Biochemist: The target is a DUF3298 domain-containing protein from Faecalibacterium, or possibly one domain of it: MKRRLLSLILCGLMLLGGCGRQAVQEEIWELEEKNVATFSDGETVDRWRGYFENGLQEPWSVYELADGTVLLTEDDVVSVESDTAGYGSLTEEVQAAVSAWYQGEGKYYDLSALLSASYTRWQEQGESFVPGRVGQSTASTATSGSVIYFTTTVEQAVDPENGQQLRYSAAFDRATGQRLDLWTLFTVPEADACMALAAAAGDDPAVQETLAAAIDPVHVIFFEDRLEVEFPAGSLEGLDTAYILVVDYAQLDGVLASSALPGGAERS

The starting design is a 71-residue minibinder: MKWNLAYNFNNSSIDTDSDEEIIEKAKEFVKENGIDENEPTRIALFYYDKEKDKFETSYILVEDGKYKIIK

This is the structural model for those sequences.
């Protein structure tokens, strides 16, 4: 076990810690796993569990070289948040199945790639190096008669002042906790479902065809009152920002299965 | 011309040829989405160019309650 003294970091009170025992929070690191990565030059990475003694912040993972250099901080992968969209009405068995999926397939970032990228930056930047940061947060955003829908926001920050965010969706059978393929929730073939979603962009066929071809099902997000199709920044030619296509569920009548339609949906 | 405005996970649109109407739409967009117009902010402003078969992107700069379209 090792201890480090850091500036006080509380919700909304960053960088205001003073010198003194009561103004400085003691960060505790416990070795969690040795050699979680080994680079081609033989350098190794250990994973430490970090936390504050006062318990004000959830524990996190710290990825450290043998010499004590921090390469990456990873927010503890949050279990599915339990306060929205009927999550609490699921059986414990279903909740466990969903949680297990998010500990594996539902982790949307590549830890090994981020560690490698941070190691390369450290070798290039030396004393200027700032550790990478990554995390994700998952919550249920809609339910229907047979489906519960989750949205995950992933944040990655190479520069602590400038994070990048992207949202991912997943659907599960409410009774079994089995992951559902998005296109099985539609009553028409995938190509027709994509065109139906793209029609929300307006009447221009060229725009509809361009958007329909670019739809990625992991970015089709169900809310109680609407569906959003997210096109990540750079995924559409000429567009360096994200584009969010909002689709009223009424526009999907005869296209989305009634058992998949969220209970709070409004018609336009 | 149908213009799209975007900031983070928020989008809006307006069909107009008037810069004044685009600016008014941007003011509504900022208010509706809780964006602080006093902080320097860049709102994406884009449309689909049928001749090039792609999107074209510009920006609206917002600072201290002032709005400026950038080509």
């Amino acid at each position: 076990m090792k201890r480090r003294l850091l500036s006080l970091i509380l919700c909304g009170l960053m960088l205001l810690g003073g010198c003194g025992r009561q103004a400085v929070q003691e960060e505790i690191w416990e070795l969690e796993e040795k050699n979680v990565a080994t680079f081609s030059d033989g350098e190794t990475v250990d994973r430490w569990r970090g936390y504050f003694e006062n318990g004000l912040q959830e524990p996190w993972s710290v990825y450290e070289l043998a010499d004590g250099t921090v390469l990456l901080t990873e927010d503890d992968v949050v279990s599915v948040e339990s306060d929205t969209a009927g999550y609490g009405s699921l059986t414990e068995e279903v909740q466990a199945a969903v949680s297990a999926w998010y500990q594996g397939e539902g982790k949307y970032y590549d830890l090994s790639a981020l560690l490698s990228a941070s190691y390369t930056r450290w070798q290039e930047q030396g004393e200027s190096f700032v550790p990478g940061r990554v995390g994700q947060s998952t919550a249920s955003t809609a339910t229907s008669g047979s489906v519960i829908y989750f949205t995950t926001t992933v944040e990655q920050a190479v520069d602590p002042e400038n994070g990048q965010q992207l949202r991912y969706s997943a659907a599960f059978d409410r009774a079994t906790g089995q992951r559902l393929d998005l296109w099985t929730l539609f009553t028409v073939p995938e190509a027709d479902a994509c065109m139906a979603l793209a029609a929300a962009a307006g009447d221009d066929p060229a725009v509809q065809e361009t958007l329909a071809a670019a739809i990625d099902p992991v970015h089709v997000i169900f809310f109680e009152d609407r569906l959003e199709v997210e096109f990540p920044a750079g995924s559409l030619e000429g567009l360096d920002t994200a584009y969010i296509l909002v689709v009223d569920y009424a526009q999907l009548d005869g296209v989305l299965a009634s058992s998949a339609l969220p209970g709070g949906a409004e018609r336009s | 011309m149908k213009w799209n405005l975007a900031y983070n996970f928020n989008n809006s649109s307006i069909d107009t040829d008037s810069d004044e109407e685009i600016i008014e739409k941007a003011k509504e967009f900022v208010k509706e989405n809780g964006i602080d117009e006093n902080e320097p902010t860049r709102i994406a402003l884009f449309y689909y160019d049928k001749e090039k078969d792609k999107f074209e992107t510009s920006y609206i700069l917002v600072e201290d309650g002032k709005y400026k379209i950038i080509k």

Where do they meet?

Structural biologist: The target offers strand residues around Gln165, Arg167, Glu230 and Ile244, a helical patch including Val207, Thr210 and Leu211, and a loop from Leu236 to Ala242. The binder's Phe9 and Asn11 meet the strands, Tyr48 the helical patch, and Phe46 and Phe55 the loop. Every residue numbered above 71 is the target's. All structures and binding effects here are computed, with nothing measured.

Biochemist: Each step mutates the baseline, the best design so far. Are Phe9→Tyr, Phe46→Asp and Phe55→Thr expected to weaken binding?

Structural biologist: Yes, much weaker binding is predicted, with no reliable pose. Phe46 lay against the target's Leu239, Thr241 and Tyr243, and Phe55 against Leu211, Leu236 and Leu239. Small polar replacements probably suit these largely greasy surfaces poorly.

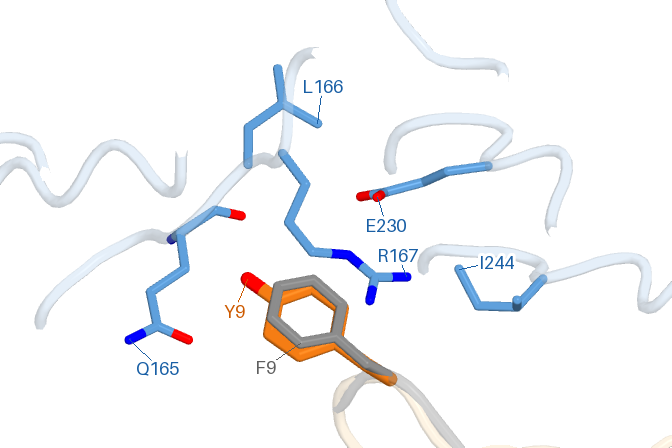
Phe9→Tyr overlaid on the earlier pose near target Gln165, Arg167 and Glu230, with the old side chain gray, the new orange and target residues blue. These views use one predicted model apiece and draw its polar contacts as dashes; some don't hold up in repeat predictions, and the text doesn't count them.

Biochemist: Do Phe9→Ile and Phe46→Val reduce predicted binding?

Structural biologist: Yes, sharply in the prediction, and the pose becomes uncertain. Both stay hydrophobic, so greasiness alone seems insufficient. Phe9's flat ring rested on the target's Gln165, Arg167 and Glu230, a fit a branched chain may struggle to copy.

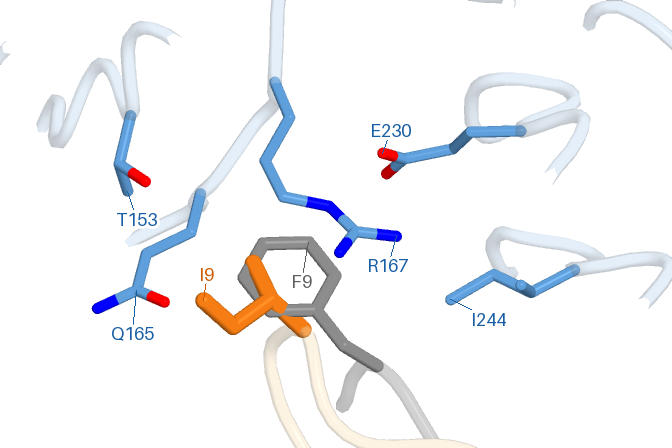
Phe9→Ile beside target Gln165, Arg167 and Glu230.

Biochemist: Would I regret ordering Ala6→Pro, Asn11→Val and Glu56→Arg?

Structural biologist: Probably; predicted binding is far worse, without a dependable pose. Ala6 and Glu56 only grazed the target, while Asn11 hydrogen-bonded to the backbone of its Ile244. Valine's side chain cannot hydrogen-bond, and proline may disrupt the binder's first strand.

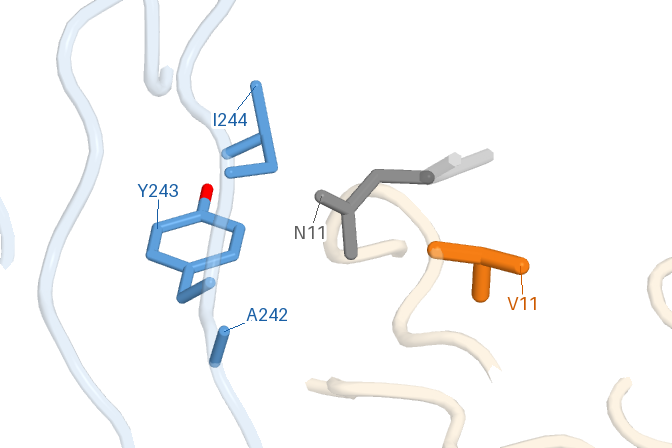
Asn11→Val overlaid on the earlier pose near target Tyr243 and Ile244.

Biochemist: Claim: Asn11→Ser, Ile35→Leu and Lys50→Leu make a better predicted binder. Agree?

Structural biologist: Agreed, it is predicted to bind better, and becomes the baseline. The smaller serine keeps the hydrogen bond to the target's Ile244. Leu50 rests against Asp204 where lysine formed a salt bridge, and Leu35 has no steady target contact. Phe9 also gains Leu166, though no single mutation can be credited.

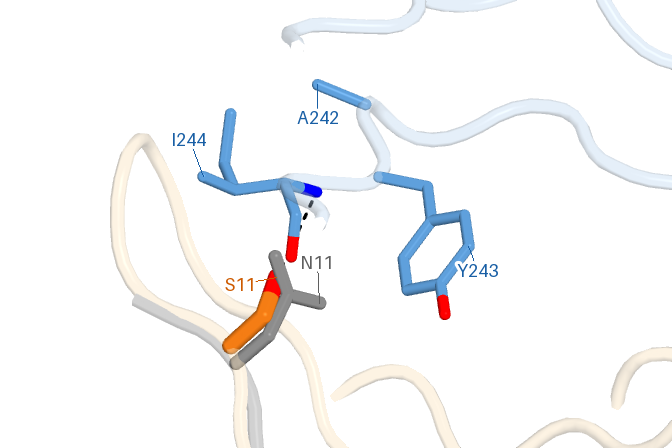
Asn11→Ser beside target Ala242, Tyr243 and Ile244.

Biochemist: Tag Asn8→Asp, Phe9→Leu and Phe55→Met: better, worse or tie?

Structural biologist: Worse by a wide predicted margin, with no trustworthy pose. Asn8 only brushed the target's Ala242, so I suspect the lost rings, one spanning Gln165 to Arg167, the other nestled among leucines.

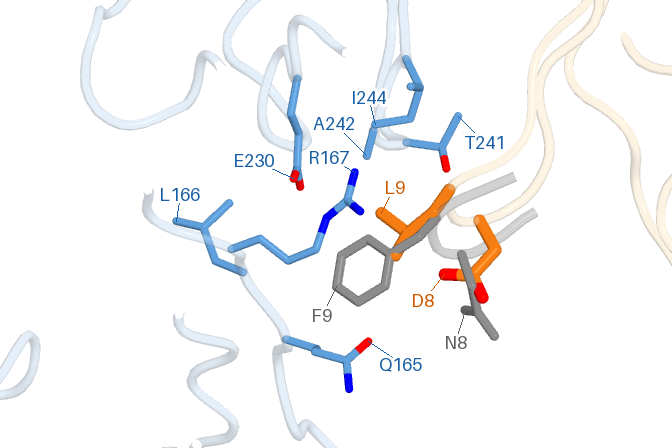
Phe9→Leu and Asn8→Asp near target Gln165, Arg167 and Ala242.

Biochemist: How do Phe9→Trp and Phe46→His alter the interaction?

Structural biologist: It is greatly diminished in the model. Trp9 keeps the target's Gln165, Leu166 and Arg167 but loses Glu230. His46 keeps Leu239 and Tyr243 and adds a hydrogen bond to Thr241. With further contacts gained elsewhere, the drop is hard to explain, though histidine may be too polar beside Leu239.

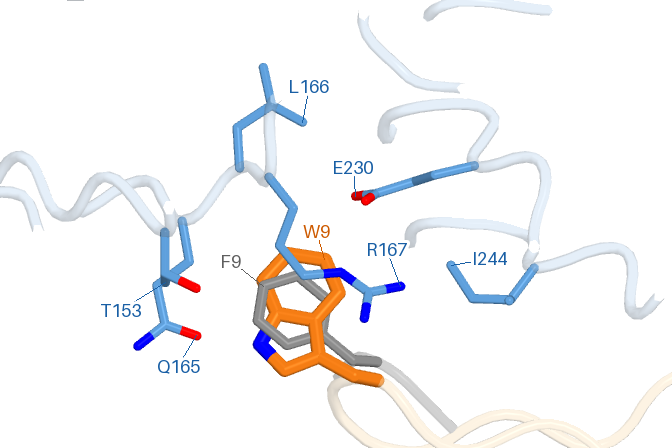
Phe9→Trp beside target Gln165, Leu166, Arg167 and Glu230.

Biochemist: Is weaker binding predicted for Phe9→Arg and Phe46→Met?

Structural biologist: Yes, far weaker is expected, and no pose is convincing. Flexible chains replace two rigid rings, and Arg9 could bring positive charge close to the target's Arg167.

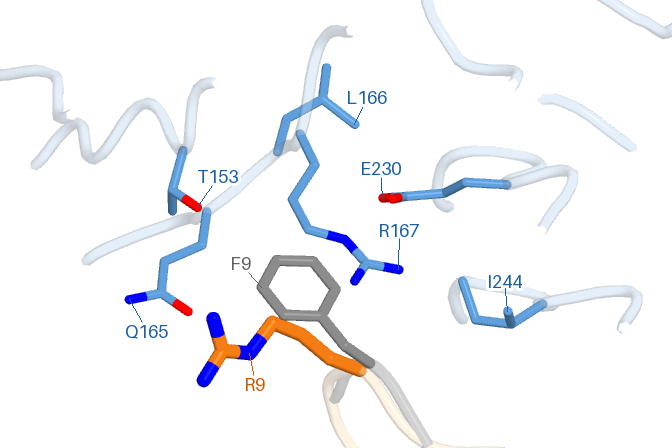
Phe9→Arg overlaid on the earlier pose near target Arg167 and Glu230.

Biochemist: Do Phe9→His and Lys54→His reduce modelled binding?

Structural biologist: Yes, they lower predicted binding. His9 still lies along the target's Gln165 to Arg167 and adds hydrogen bonds to Gln165 and Glu230. His54 touches Glu237 as lysine did, but with less positive charge. The new bonds may not repay the cost of stripping water from polar groups.

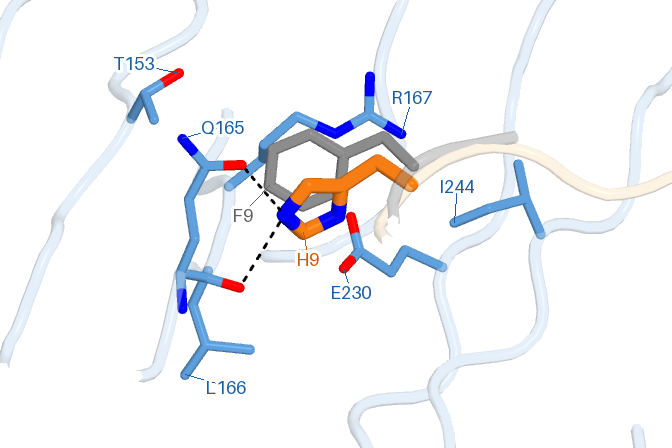
Phe9→His beside target Gln165, Arg167 and Glu230.

Biochemist: Would I regret ordering Ala44→Ser and Phe46→Ser?

Structural biologist: Probably; modelled binding falls steeply. Ser44 still meets the target's Thr241, but Ser46 loses Tyr243 and scarcely reaches Leu239. The missing ring likely leaves that hydrophobic patch poorly covered.

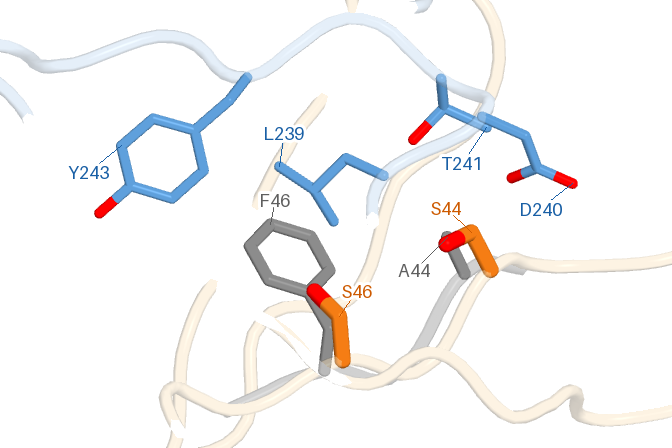
Phe46→Ser and Ala44→Ser near target Leu239, Thr241 and Tyr243.

Biochemist: Claim: Asn4→Ile and Asp53→Lys improve on the baseline. Agree?

Structural biologist: Agreed, predicted binding improves, and both are carried forward. Asn4 only skimmed the target's Tyr243, whereas isoleucine packs against it, a natural partner for an aromatic ring. Position 53 gives up slight contact with Ala206 and Thr210, but its charge reversal could also help against this acidic target.

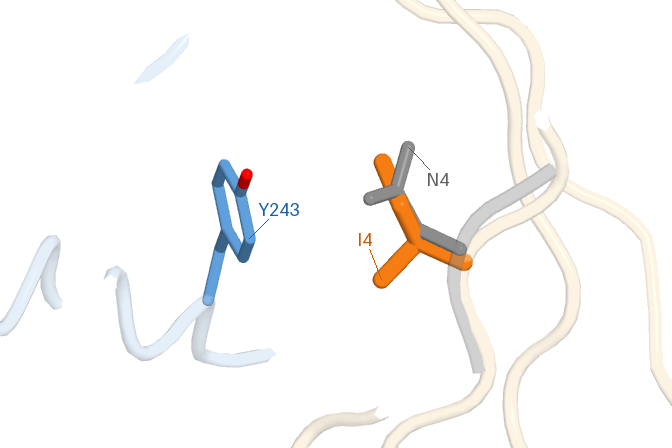
Asn4→Ile beside target Tyr243.

Biochemist: Better, worse or tie for Phe9→Val, Tyr48→Glu and Leu50→Val?

Structural biologist: Far worse, by prediction, with no settled pose. Phe9 by now also reached the target's Thr153, while Tyr48 covered Ala206, Val207 and Thr210 and hydrogen-bonded to Thr210. Valine offers much less surface than a ring, and glutamate may be unwelcome near Asp204.

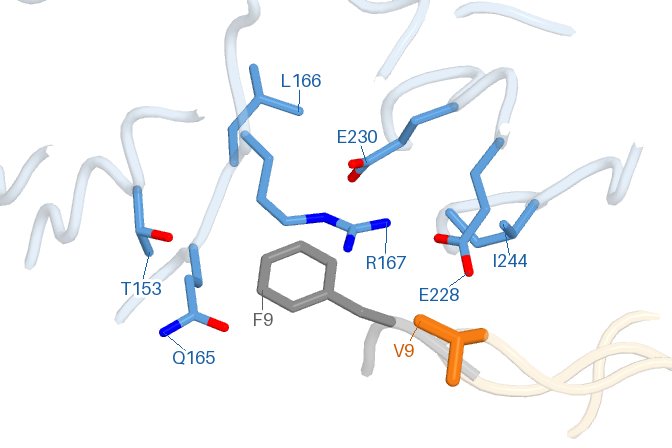
Phe9→Val near target Thr153, Gln165, Arg167 and Glu230.

Biochemist: What do Ala44→Ile and Phe55→Tyr do to the interaction?

Structural biologist: They are predicted to weaken it greatly, leaving the pose unresolved. Isoleucine may crowd the target's Thr241, where alanine fitted. Tyrosine would bring a hydroxyl toward Leu211, Leu236 and Leu239, whose side chains cannot hydrogen-bond with it.

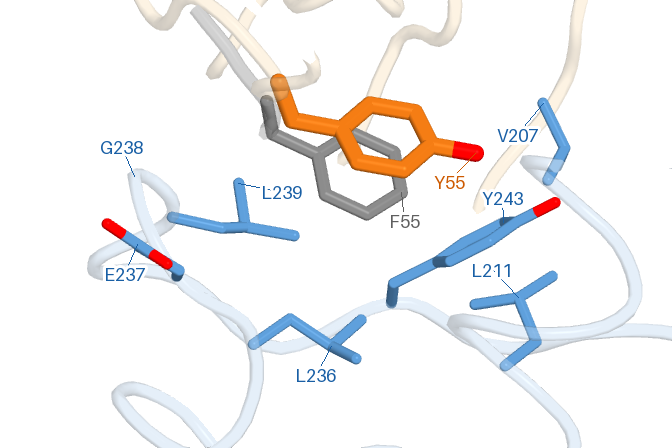
Phe55→Tyr overlaid on the earlier pose near target Leu211, Leu236 and Leu239.

Biochemist: Is weaker binding expected with Tyr48→Gln and Leu50→Gln?

Structural biologist: Yes, much weaker is predicted, with no credible pose. Leu50 touched the target's Asp204, and Tyr48 lay on the neighboring helix. Glutamine can hydrogen-bond, but probably cannot replace a ring's coverage of Ala206 and Val207.

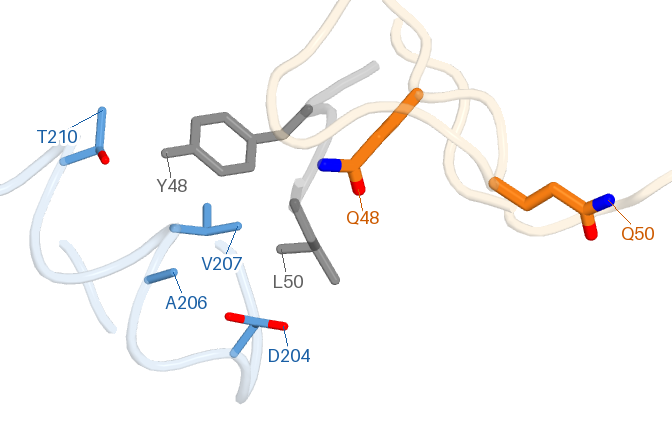
Tyr48→Gln and Leu50→Gln overlaid on the earlier pose near target Asp204, Val207 and Thr210.

Biochemist: Do Ala44→Asn and Leu50→Phe reduce predicted binding?

Structural biologist: Yes, the computed loss is large. Asn44 adds a hydrogen bond to the target's Thr241, and Phe50 extends onto Ala206 and Val207. However, the binder's Tyr48 loses Ala206, and Thr57 loses its hydrogen bond to Gly238. The added bulk may displace existing contacts.

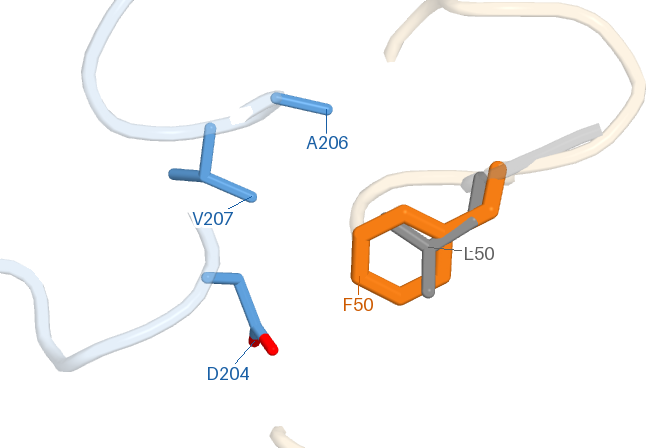
Leu50→Phe beside target Asp204, Ala206 and Val207.

Biochemist: Are Lys2→Arg and Phe9→Pro an order I'd regret?

Structural biologist: Probably; expected binding is much poorer. Arg2 preserves the hydrogen bond to the backbone of the target's Ala201. Proline, the likelier cause, abandons most of Phe9's patch and only grazes Arg167 and Ile244.

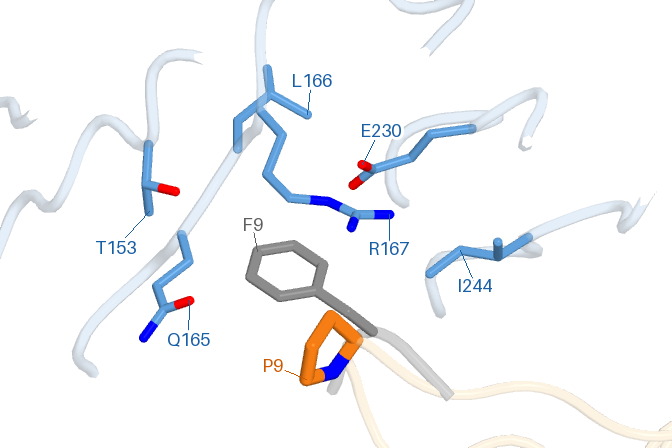
Phe9→Pro near target Gln165, Arg167 and Ile244.

Biochemist: Claim: Phe9→Tyr with Asn10→Leu is expected to bind better. Agree?

Structural biologist: I disagree; it is predicted to bind far worse. Tyr9 keeps the target's Gln165 and Arg167 and reaches Ile244, but loses Thr153, Leu166 and Glu230, perhaps shifting to accommodate its hydroxyl. Leu10 loses asparagine's light touch on Ile244, and Ser11 leaves Tyr243.

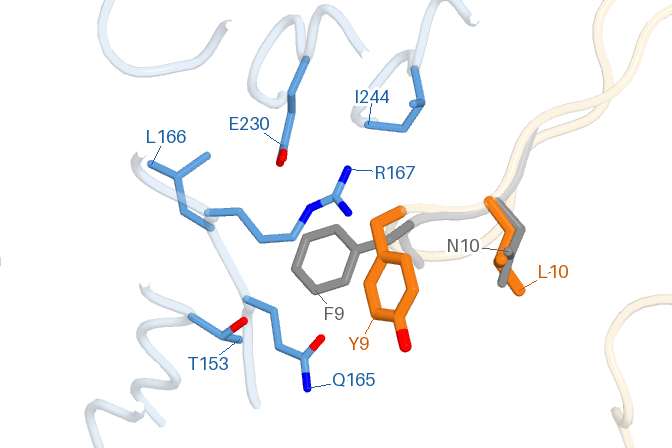
Phe9→Tyr and Asn10→Leu near target Gln165, Arg167 and Ile244.

Biochemist: How would you tag Ala6→Gly with Glu20→Asp?

Structural biologist: Better, in the prediction, so this becomes the baseline. Ala6 barely met the target's Ala242, and neither new residue makes steady contact with the target. The contacts don't explain the gain.

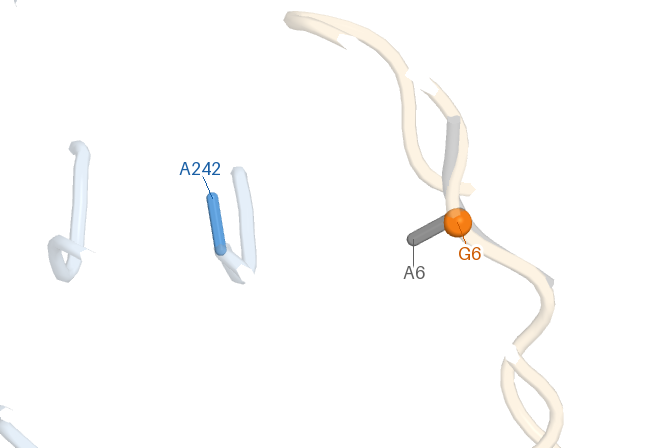
Ala6→Gly beside target Ala242.

Biochemist: How do Lys2→Arg, Phe9→Tyr and Phe46→Met alter the interaction?

Structural biologist: The modelled interaction is diminished. Arg2 adds a hydrogen bond to the target's Ala200 backbone, and Thr57 gains backbone bonds. But Tyr9 moves toward Gly163 and Gln164, keeping only Gln165 of its old partners, and Met46 holds Leu239 while losing Thr241 and Tyr243. The extra bonds apparently don't compensate for the lost packing.

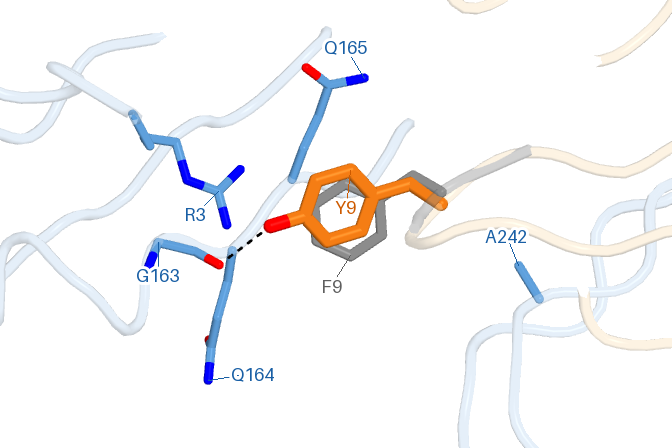
Phe9→Tyr, with the old binder overlaid on the new pose, near target Gly163, Gln164 and Gln165.

Biochemist: Which design comes out best overall?

Structural biologist: The one carrying Asn4→Ile, Ala6→Gly, Asn11→Ser, Glu20→Asp, Ile35→Leu, Lys50→Leu and Asp53→Lys: MKWILGYNFNSSSIDTDSDDEIIEKAKEFVKENGLDENEPTRIALFYYDLEKKKFETSYILVEDGKYKIIK

It is predicted to bind far better than the start, with a confidently modelled interface.

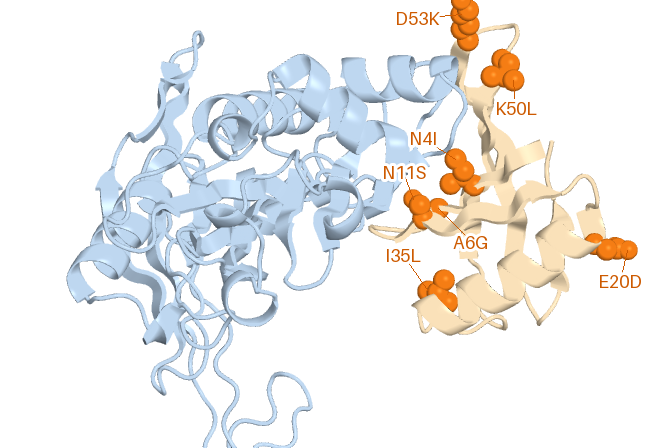
The final complex, with the target pale blue, the binder pale orange and side chains that differ from the start as orange spheres.

Biochemist: So what does this target want from a binder?

Structural biologist: The predictions favor four aromatic anchors: Phe9 on the target's Thr153, Gln165 to Arg167 and Glu230; Phe46 on Leu239, Thr241 and Tyr243; Tyr48 on the helix, hydrogen-bonded to Thr210; and Phe55 among Leu211, Leu236 and Leu239. Every variant replacing one fares worse, although each carries other mutations too.

Around those, they favor a hydrophobic Ile4 against the target's Tyr243, a small polar Ser11 bonded to Ile244, and a compact Ala44 beside Thr241. Lys2, Phe55 and Thr57 supply hydrogen bonds to the target's backbone. They argue against shrinking or charging the anchors, swapping in other rings, adding bulk at binder positions 44 and 50 together, and trading close packing for extra hydrogen bonds.